# Mutating a minibinder against Psychromonas acyl-CoA synthetase

The target is acyl-CoA synthetase from Psychromonas.

Target sequence: MKKLTTLAAALLISTGALASTQVVHSEKNFNTDAFTDKAQAYEAGFAYVDNLENLSDAQLRQKLLIITQSPANNIEIDNSKVSVQEFAQQRGEIVYRAVVDVDYHFSTIKSDNH

Starting binder: SIDYTRYSLADLLRQRDFLYDEIQETRRELRRMAGQTGEDYRNLVILFNLYRRRYRDVQREIRRQRAQ

Predicted complex (target, then binder):
């Protein structure tokens, strides 16, 4: 465990009840633009995942549409899956779109402390 | 909607500061996306308006508690 992460993790474990911290697990999916090339759809999907993993908590609250009573912090992507949907926009016009499914979690303060 | 009358003053001040920062972050992103009409833009408008309403409500409750 990294030095900074170890210190934070130890404090949270030791004092969880005092802070009334809860960890929430959730999921969301995203669609990419459509492409005529299936490989381009996959690449767009993985680029979407890479971008998510570079975002701040503030940016992730926006992108994942996380709405909680107390601030959602320490947002982490736990798993991602990129799949590709094939569909016809019209007869003879086949295109591909990636669907990005992410599992994530975050910490927040339980509201019953008020 | 959130019942802020159940919050301590300390919790209200923390909420105010969080909401202020979130409003600035959301405003900045909305300006970056100016002219877009997709679902992501509409969701950001919803978030922005939600945070501003909560900020107003939190500020009102802070004033009420400080007047007691």
């Amino acid at each position: 465990m990294k030095k900074l992460t170890t210190l934070a993790a130890a404090l949270l474990i030791s004092t969880g009840a005092l802070a009334s911290t809860q960890v929430v697990h959730s999921e969301k999916n995203f669609n990419t633009d459509a492409f005529t090339d299936k490989a381009q759809a996959y690449e767009a999907g993985f680029a979407y995942v890479d971008n998510l993993e570079n975002l701040s908590d503030a940016q992730l609250r926006q992108k994942l549409l996380i709405i909680t009573q107390s601030p959602a912090n320490n947002i982490e992507i736990d798993n991602s899956k990129v799949s590709v949907q094939e569909f016809a926009q019209q007869r003879g016009e086949i295109v591909y779109r990636a669907v990005v499914d992410v599992d994530y979690h975050f910490s927040t303060i339980k509201s019953d402390n008020h | 909607s959130i019942d802020y009358t159940r919050y301590s003053l300390a919790d209200l001040l923390r909420q105010r500061d969080f909401l202020y920062d979130e409003i600035q972050e959301t405003r900045r992103e909305l300006r970056r996306m100016a002219g877009q009409t997709g679902e992501d833009y509409r969701n950001l408008v919803i978030l922005f308006n939600l945070y501003r309403r909560r900020y107003r409500d939190v500020q009102r409750e802070i004033r009420r508690q400080r007047a007691q």

All structures and binding effects here are computed predictions, untested by experiment.

## Step 1: L44A

Q: Leu44, on the binder's second helix, rests against target Gln62. Does L44A tighten or loosen binding?

A: It tightens predicted binding, so this variant becomes the parent sequence, the base for further mutations. Ala44 still meets Gln62, but the binder shifts: its Phe18 gains target Thr68, Gln69 and Ser70, while its Phe18 and Glu22 leave target Arg61. The smaller side chain may let the helices settle better.

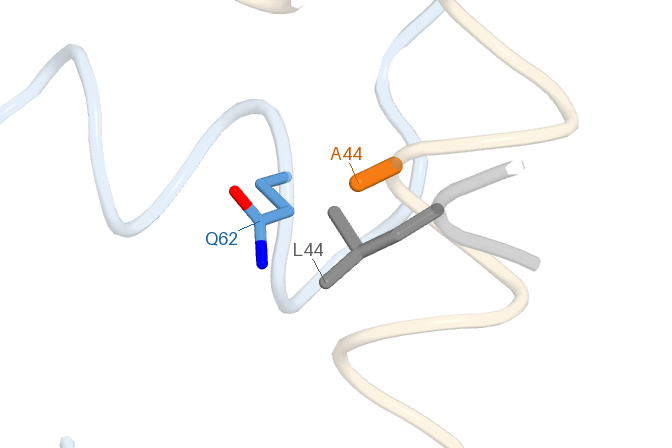
L44A beside target Gln62, with the old side chain gray, the new one orange and target residues blue. Each close-up shows one of several predicted models, with close polar atoms joined by dashes; some don't hold up in repeat predictions, and the text doesn't count them.

## Step 2: L50F

Q: Leu50, on the second helix, lies against target Ile67. Does L50F reduce affinity?

A: Yes, predicted affinity falls sharply, and no reliable complex emerges. The rigid ring may be too bulky here.

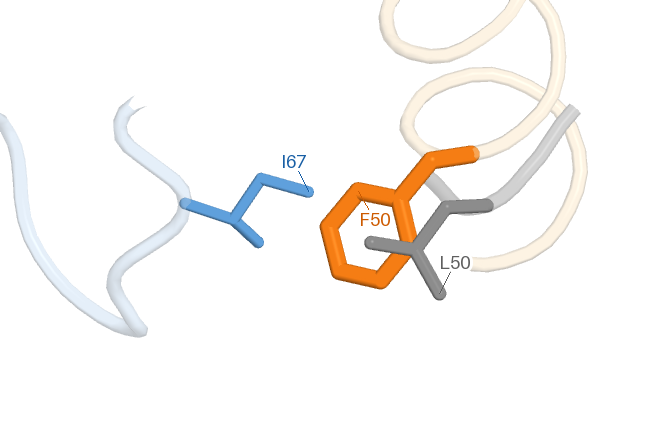
L50F beside target Ile67.

## Step 3: Y51E

Q: The binder's neighboring Tyr51 hydrogen-bonds to the backbone of target Thr68. How does Y51E compare with the parent sequence?

A: It is predicted to do far worse, with no dependable placement. Glutamate probably cannot replace tyrosine's ring or its hydrogen-bond donor.

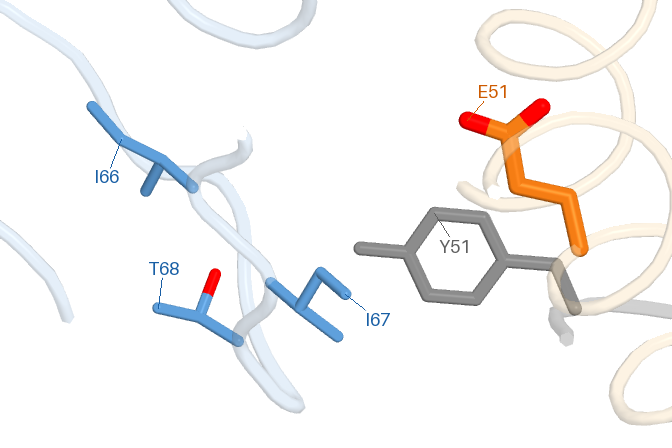
Y51E with target Ile66, Ile67 and Thr68.

## Step 4: L47F

Q: Leu47, on the second helix, touches target Gln62, Leu65 and Ile67. Would you keep L47F or drop it?

A: Keep it; modeled binding improves, and it joins the parent sequence. Phe47 retains those contacts and adds target Arg61 and Ile66, suggesting that its broad ring covers this largely hydrophobic patch better. Binder Phe18 and Glu22 regain Arg61 and binder Glu29 hydrogen-bonds to Gln62, though some contacts with target Thr68 and Gln69 go.

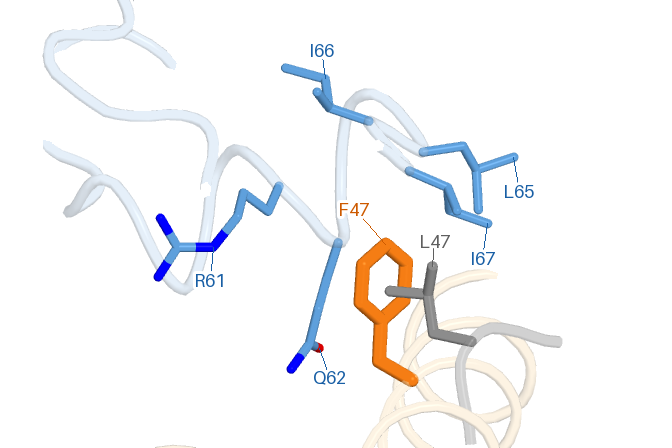
L47F with target Arg61, Gln62, Leu65, Ile66 and Ile67.

## Step 5: E22W, T26M, D40E and F47I

Q: On the first helix, Glu22 forms a salt bridge with target Arg61, and Thr26 grazes target Gln62. On the second, Asp40 pairs with target Lys63, and Phe47 covers the hydrophobic patch. Is combining E22W, T26M, D40E and F47I neutral?

A: No, it is predicted to be very harmful, leaving no convincing binding mode. Removing two acidic partners and the ring could all matter, but their effects cannot be separated.

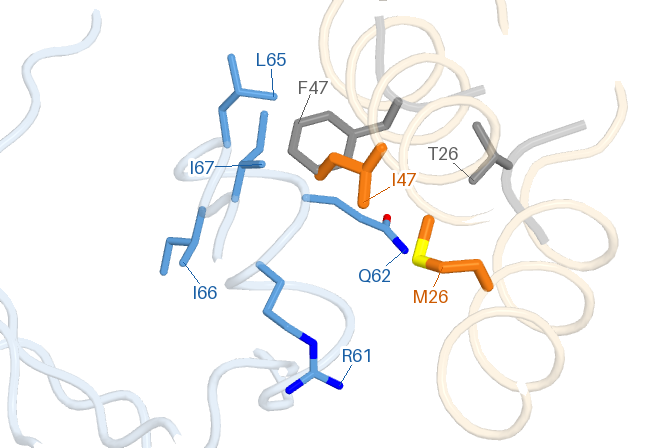
F47I and T26M with target Arg61, Gln62 and Leu65 to Ile67.

## Step 6: N43G

Q: Asn43, on the second helix, hydrogen-bonds to the target's Gln62 backbone and touches its Leu65. Would N43G bind more weakly or more strongly?

A: Much more weakly, by prediction, and its position becomes uncertain. Glycine has no side chain to make that bond and may also destabilize the helix.

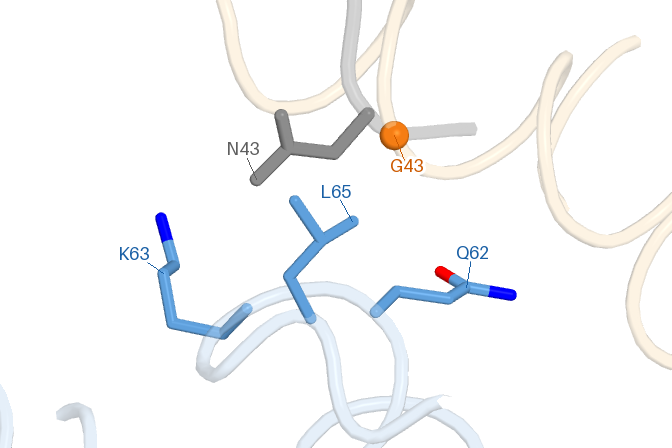
N43G with target Gln62, Lys63 and Leu65.

## Step 7: R14W, F18Y, T26N and F47Y

Q: On the first helix, Arg14 has no stable target partner, Phe18 meets target Arg61 and Pro71, and Thr26 brushes target Gln62. Binder Phe47 covers the patch. Do R14W, F18Y, T26N and F47Y tighten or loosen binding?

A: They loosen modeled binding greatly. The binder shifts, with Trp14 and Tyr18 against target Pro71 and Asn26 bonded to target Gln62. Its Tyr47 misses target Ile66, and its Glu29 and Asn43 lose their bonds to Gln62. These losses may outweigh the gains, though no single mutation can be blamed.

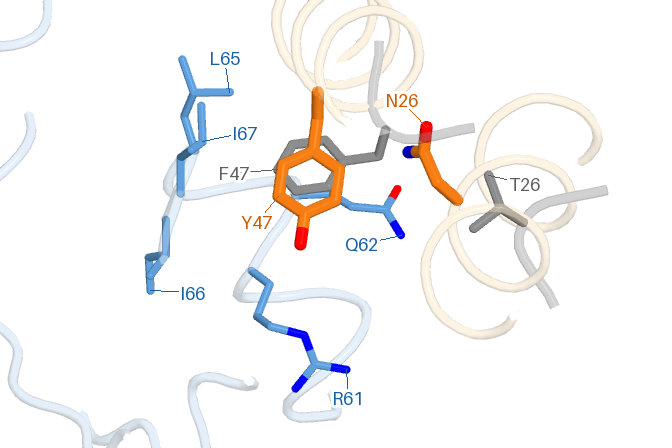
F47Y and T26N with target Arg61, Gln62 and Leu65 to Ile67.

## Step 8: Y51H

Q: Binder Tyr51 now only skims target Arg61. Does Y51H reduce affinity?

A: Yes, computed affinity drops steeply. His51 makes no lasting contact, although binder Gln15 and Glu39 gain bonds to target Gln69 and Lys28, respectively. The contacts don't explain the drop.

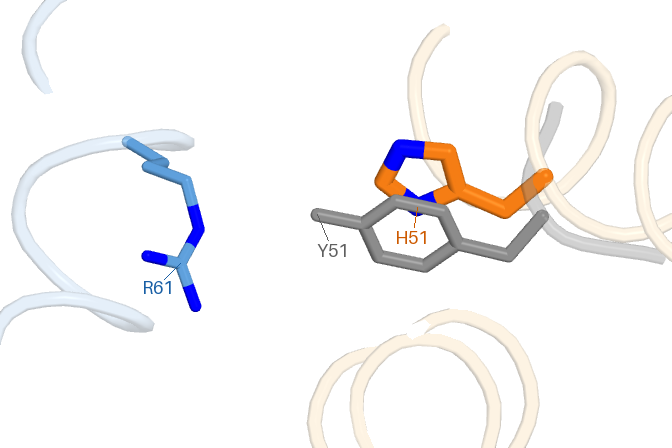
Y51H beside target Arg61.

## Step 9: Q15N, F18M, E22R and F47M

Q: Gln15, on the first helix, grazes target Gln69, Ser70 and Pro71. Binder Phe18, Glu22 and Phe47 all meet target Arg61, among other contacts. How does combining Q15N, F18M, E22R and F47M compare with the parent sequence?

A: It is expected to fall far short, and no trustworthy complex forms. Possible causes include repulsion between binder Arg22 and target Arg61, and the loss of two rings.

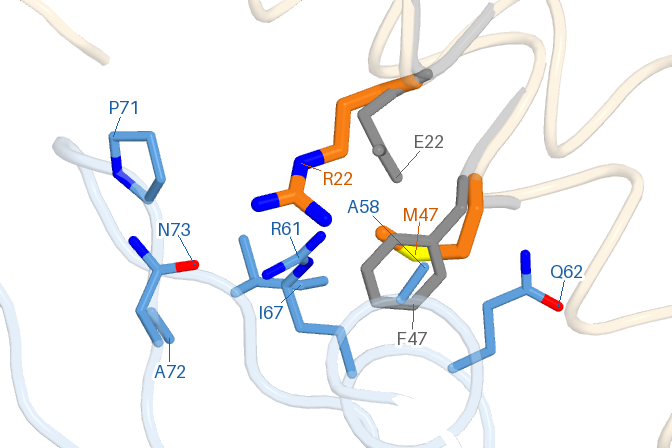
F47M and E22R overlaid on the parent sequence's pose, near target Arg61, Gln62, Ile67 and Pro71.

## Step 10: Y7Q

Q: Tyr7, in the binder's opening loop, hydrogen-bonds to target Gln69 and His114 and leans on the latter. Would you keep Y7Q or drop it?

A: Drop it; predicted binding suffers badly, with no clear docking position. Glutamine can also hydrogen-bond, so the ring may be what matters.

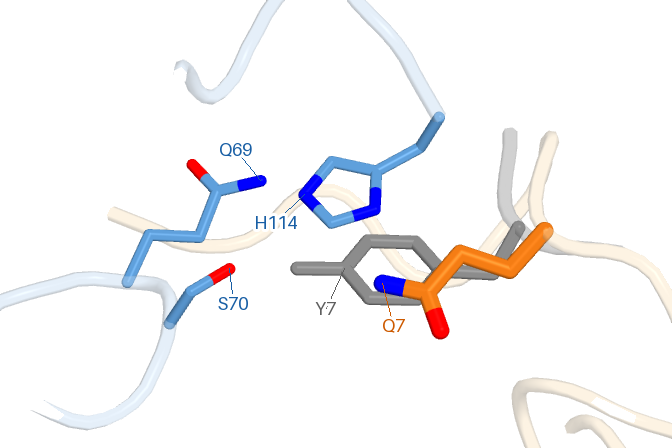
Y7Q overlaid on the parent sequence's pose, with target Gln69, Ser70 and His114.

## Step 11: Y7T, D11Y, Q15L and R54H

Q: Binder Tyr7 holds target Gln69 and His114, while first-helix Asp11 and Gln15 lightly touch that region. Second-helix Arg54 hydrogen-bonds to the backbone of target Thr68. Are Y7T, D11Y, Q15L and R54H together neutral?

A: No, they are modeled as highly detrimental. In a shifted complex, binder Tyr11 reaches target Ser70 and Ser111, and binder Leu15 meets target Pro71. However, Thr7 makes only glancing contacts and His54 no steady ones, so two anchors may be lost.

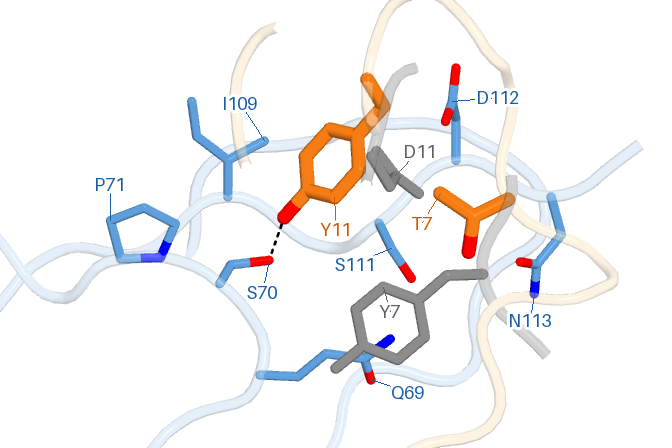
Y7T and D11Y near target Gln69, Ser70, Pro71 and Ser111.

## Step 12: R54E

Q: R54E alone replaces the arginine bonded to target Thr68. Would binding be weaker or stronger?

A: Far weaker, according to the prediction. Glu54 finds no steady partner, and binder Tyr7 stops packing against target His114. A likely reason is that glutamate cannot donate a hydrogen bond to a backbone carbonyl.

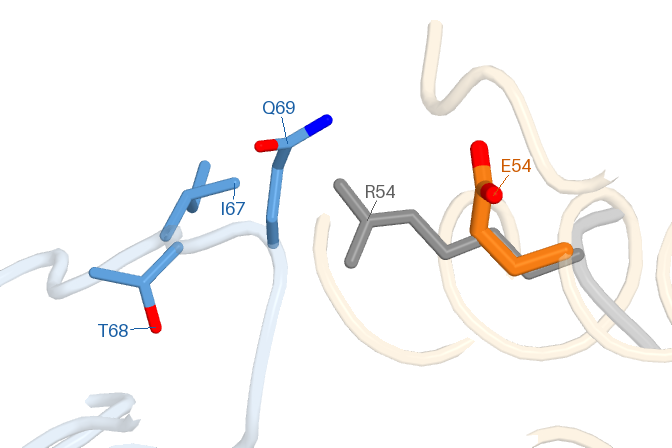
R54E with target Ile67, Thr68 and Gln69.

## Step 13: Q15F

Q: Binder Gln15 only brushes target Gln69, Ser70 and Pro71. Does Q15F tighten or loosen binding?

A: Neither, in the model, so the parent sequence stays. Phe15 lies against target Ser70, Pro71 and Ile109, while binder Tyr7 trades packing on target His114 for Ser111. Gains and losses may cancel.

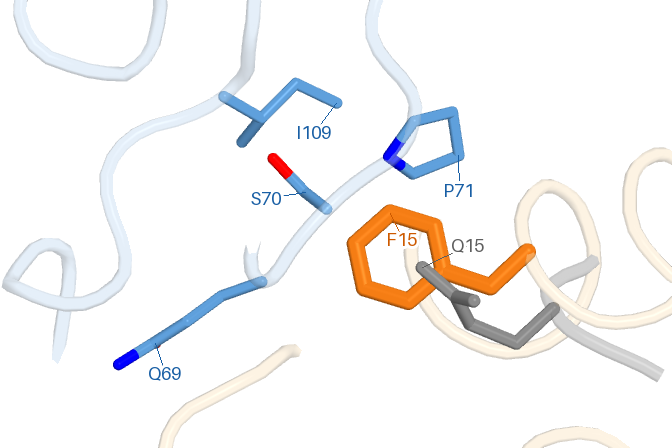
Q15F with target Gln69, Ser70, Pro71 and Ile109.

## Step 14: Q15H

Q: Does Q15H, at the same lightly engaged position, reduce affinity?

A: No, predicted affinity is about the same, and the parent sequence keeps Gln15. His15 meets target Ser70, while binder Tyr7 loses its packing against target His114. This position seems tolerant.

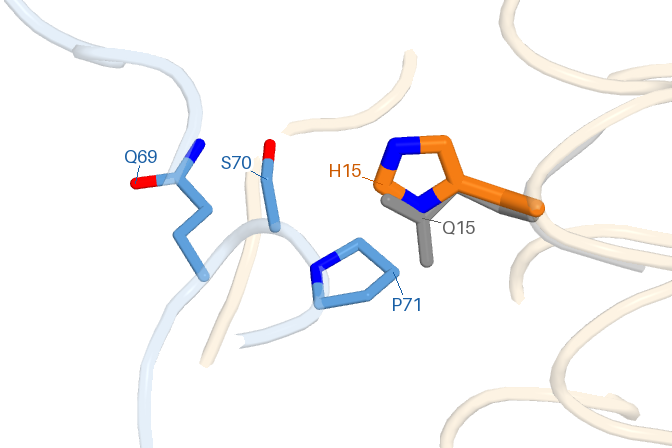
Q15H with target Gln69, Ser70 and Pro71.

## Step 15: N43W

Q: Binder Asn43 bonds to the target's Gln62 backbone and touches its Leu65. How does N43W compare with the parent sequence?

A: It is predicted to perform much worse. Trp43 keeps Leu65 but loses the hydrogen bond, and binder Phe47 loses target Ile66. Together with N43G, this suggests that asparagine's bond and modest size both matter.

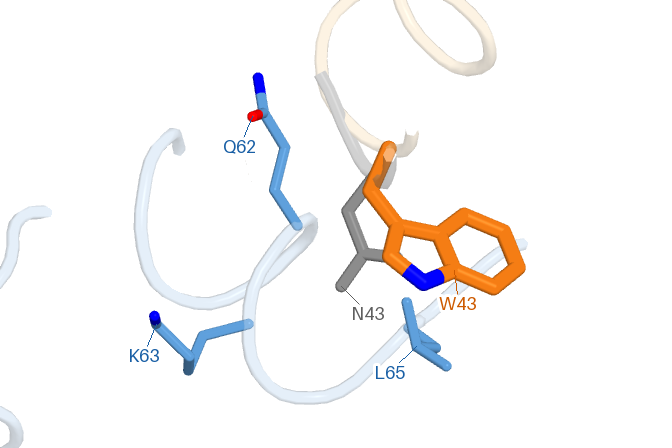
N43W with target Gln62, Lys63 and Leu65.

## Step 16: Y7W, D11S, F18W and E29M

Q: Binder Tyr7 holds target Gln69 and His114. Along the first helix, Asp11 grazes His114, Phe18 meets target Arg61 and Pro71, and Glu29 bonds to target Gln62. Would you keep or drop a variant with Y7W, D11S, F18W and E29M?

A: Keep it; predicted binding improves, making this the parent sequence. Both tryptophans pack against their predecessors' partners, Ser11 meets target His114, and Met29 reaches target Ala58 and Gln59. Binder Gln15 again bonds to the backbone of target Gln69. Broader nonpolar contact may help, but no mutation can be credited alone.

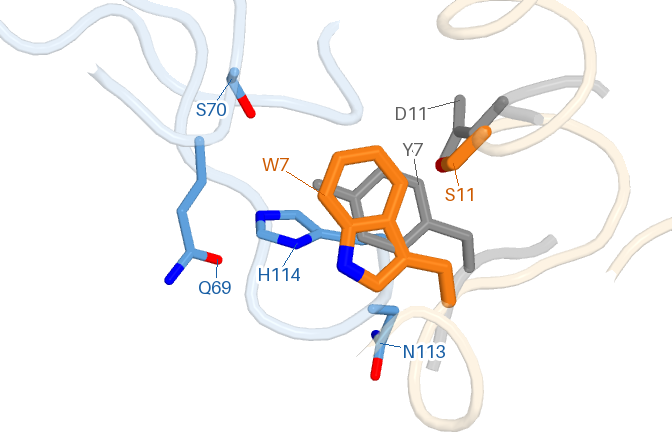
Y7W and D11S with target Gln69, Ser70, Asn113 and His114.

## Step 17: R6M, E22D, E25P and F47Y

Q: The binder's loop residue Arg6 and first-helix Glu25 skim target His114 and Ala58, respectively. Its Glu22 pairs with target Arg61, and its Phe47 covers the patch. Are R6M, E22D, E25P and F47Y together neutral?

A: No, computed binding is much worse. Asp22 keeps the salt bridge, and Met6 and Pro25 make only faint contacts. As in step 7, Tyr47 misses target Ile66 and binder Asn43 loses its hydrogen bond. The added hydroxyl and a helix-distorting proline are both suspects.

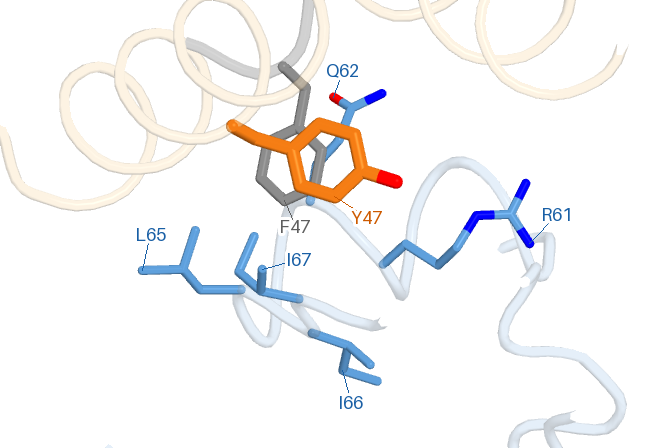
F47Y with target Arg61, Gln62 and Leu65 to Ile67.

## What this target wants

The best design comes from step 16. It carries Y7W, D11S, F18W, E29M, L44A and L47F, and is predicted to bind far better than the starting binder.

Final sequence: SIDYTRWSLASLLRQRDWLYDEIQETRRMLRRMAGQTGEDYRNAVIFFNLYRRRYRDVQREIRRQRAQ

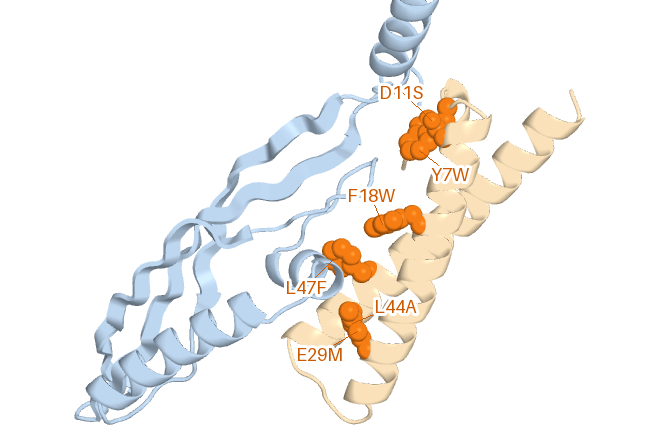
The final complex, with the target pale blue, the binder pale orange and mutated side chains as orange spheres.

The predictions favor a second helix with phenylalanine at 47, spanning target Arg61, Gln62 and Leu65 to Ile67, flanked by a small Ala44 and by Leu50. They also favor aromatic rings at binder position 7, against target Gln69 and His114, and at 18, against target Arg61 and Pro71. The tryptophans there are supported only as a set with Ser11 and Met29.

Around this packing, the models prefer donors to the target's backbone: binder Asn43 to Gln62, and binder Arg54 to Thr68. The best design also retains acidic Glu22 and Asp40 opposite target Arg61 and Lys63. Binder position 15 tolerates some variety.

The predictions argue against phenylalanine at binder position 50, glycine or tryptophan at 43, glutamine at 7 and glutamate at 54. Every variant replacing Phe47 fares badly, though always alongside other mutations. Binder Tyr51 also appears worth keeping, however slight its contact looks.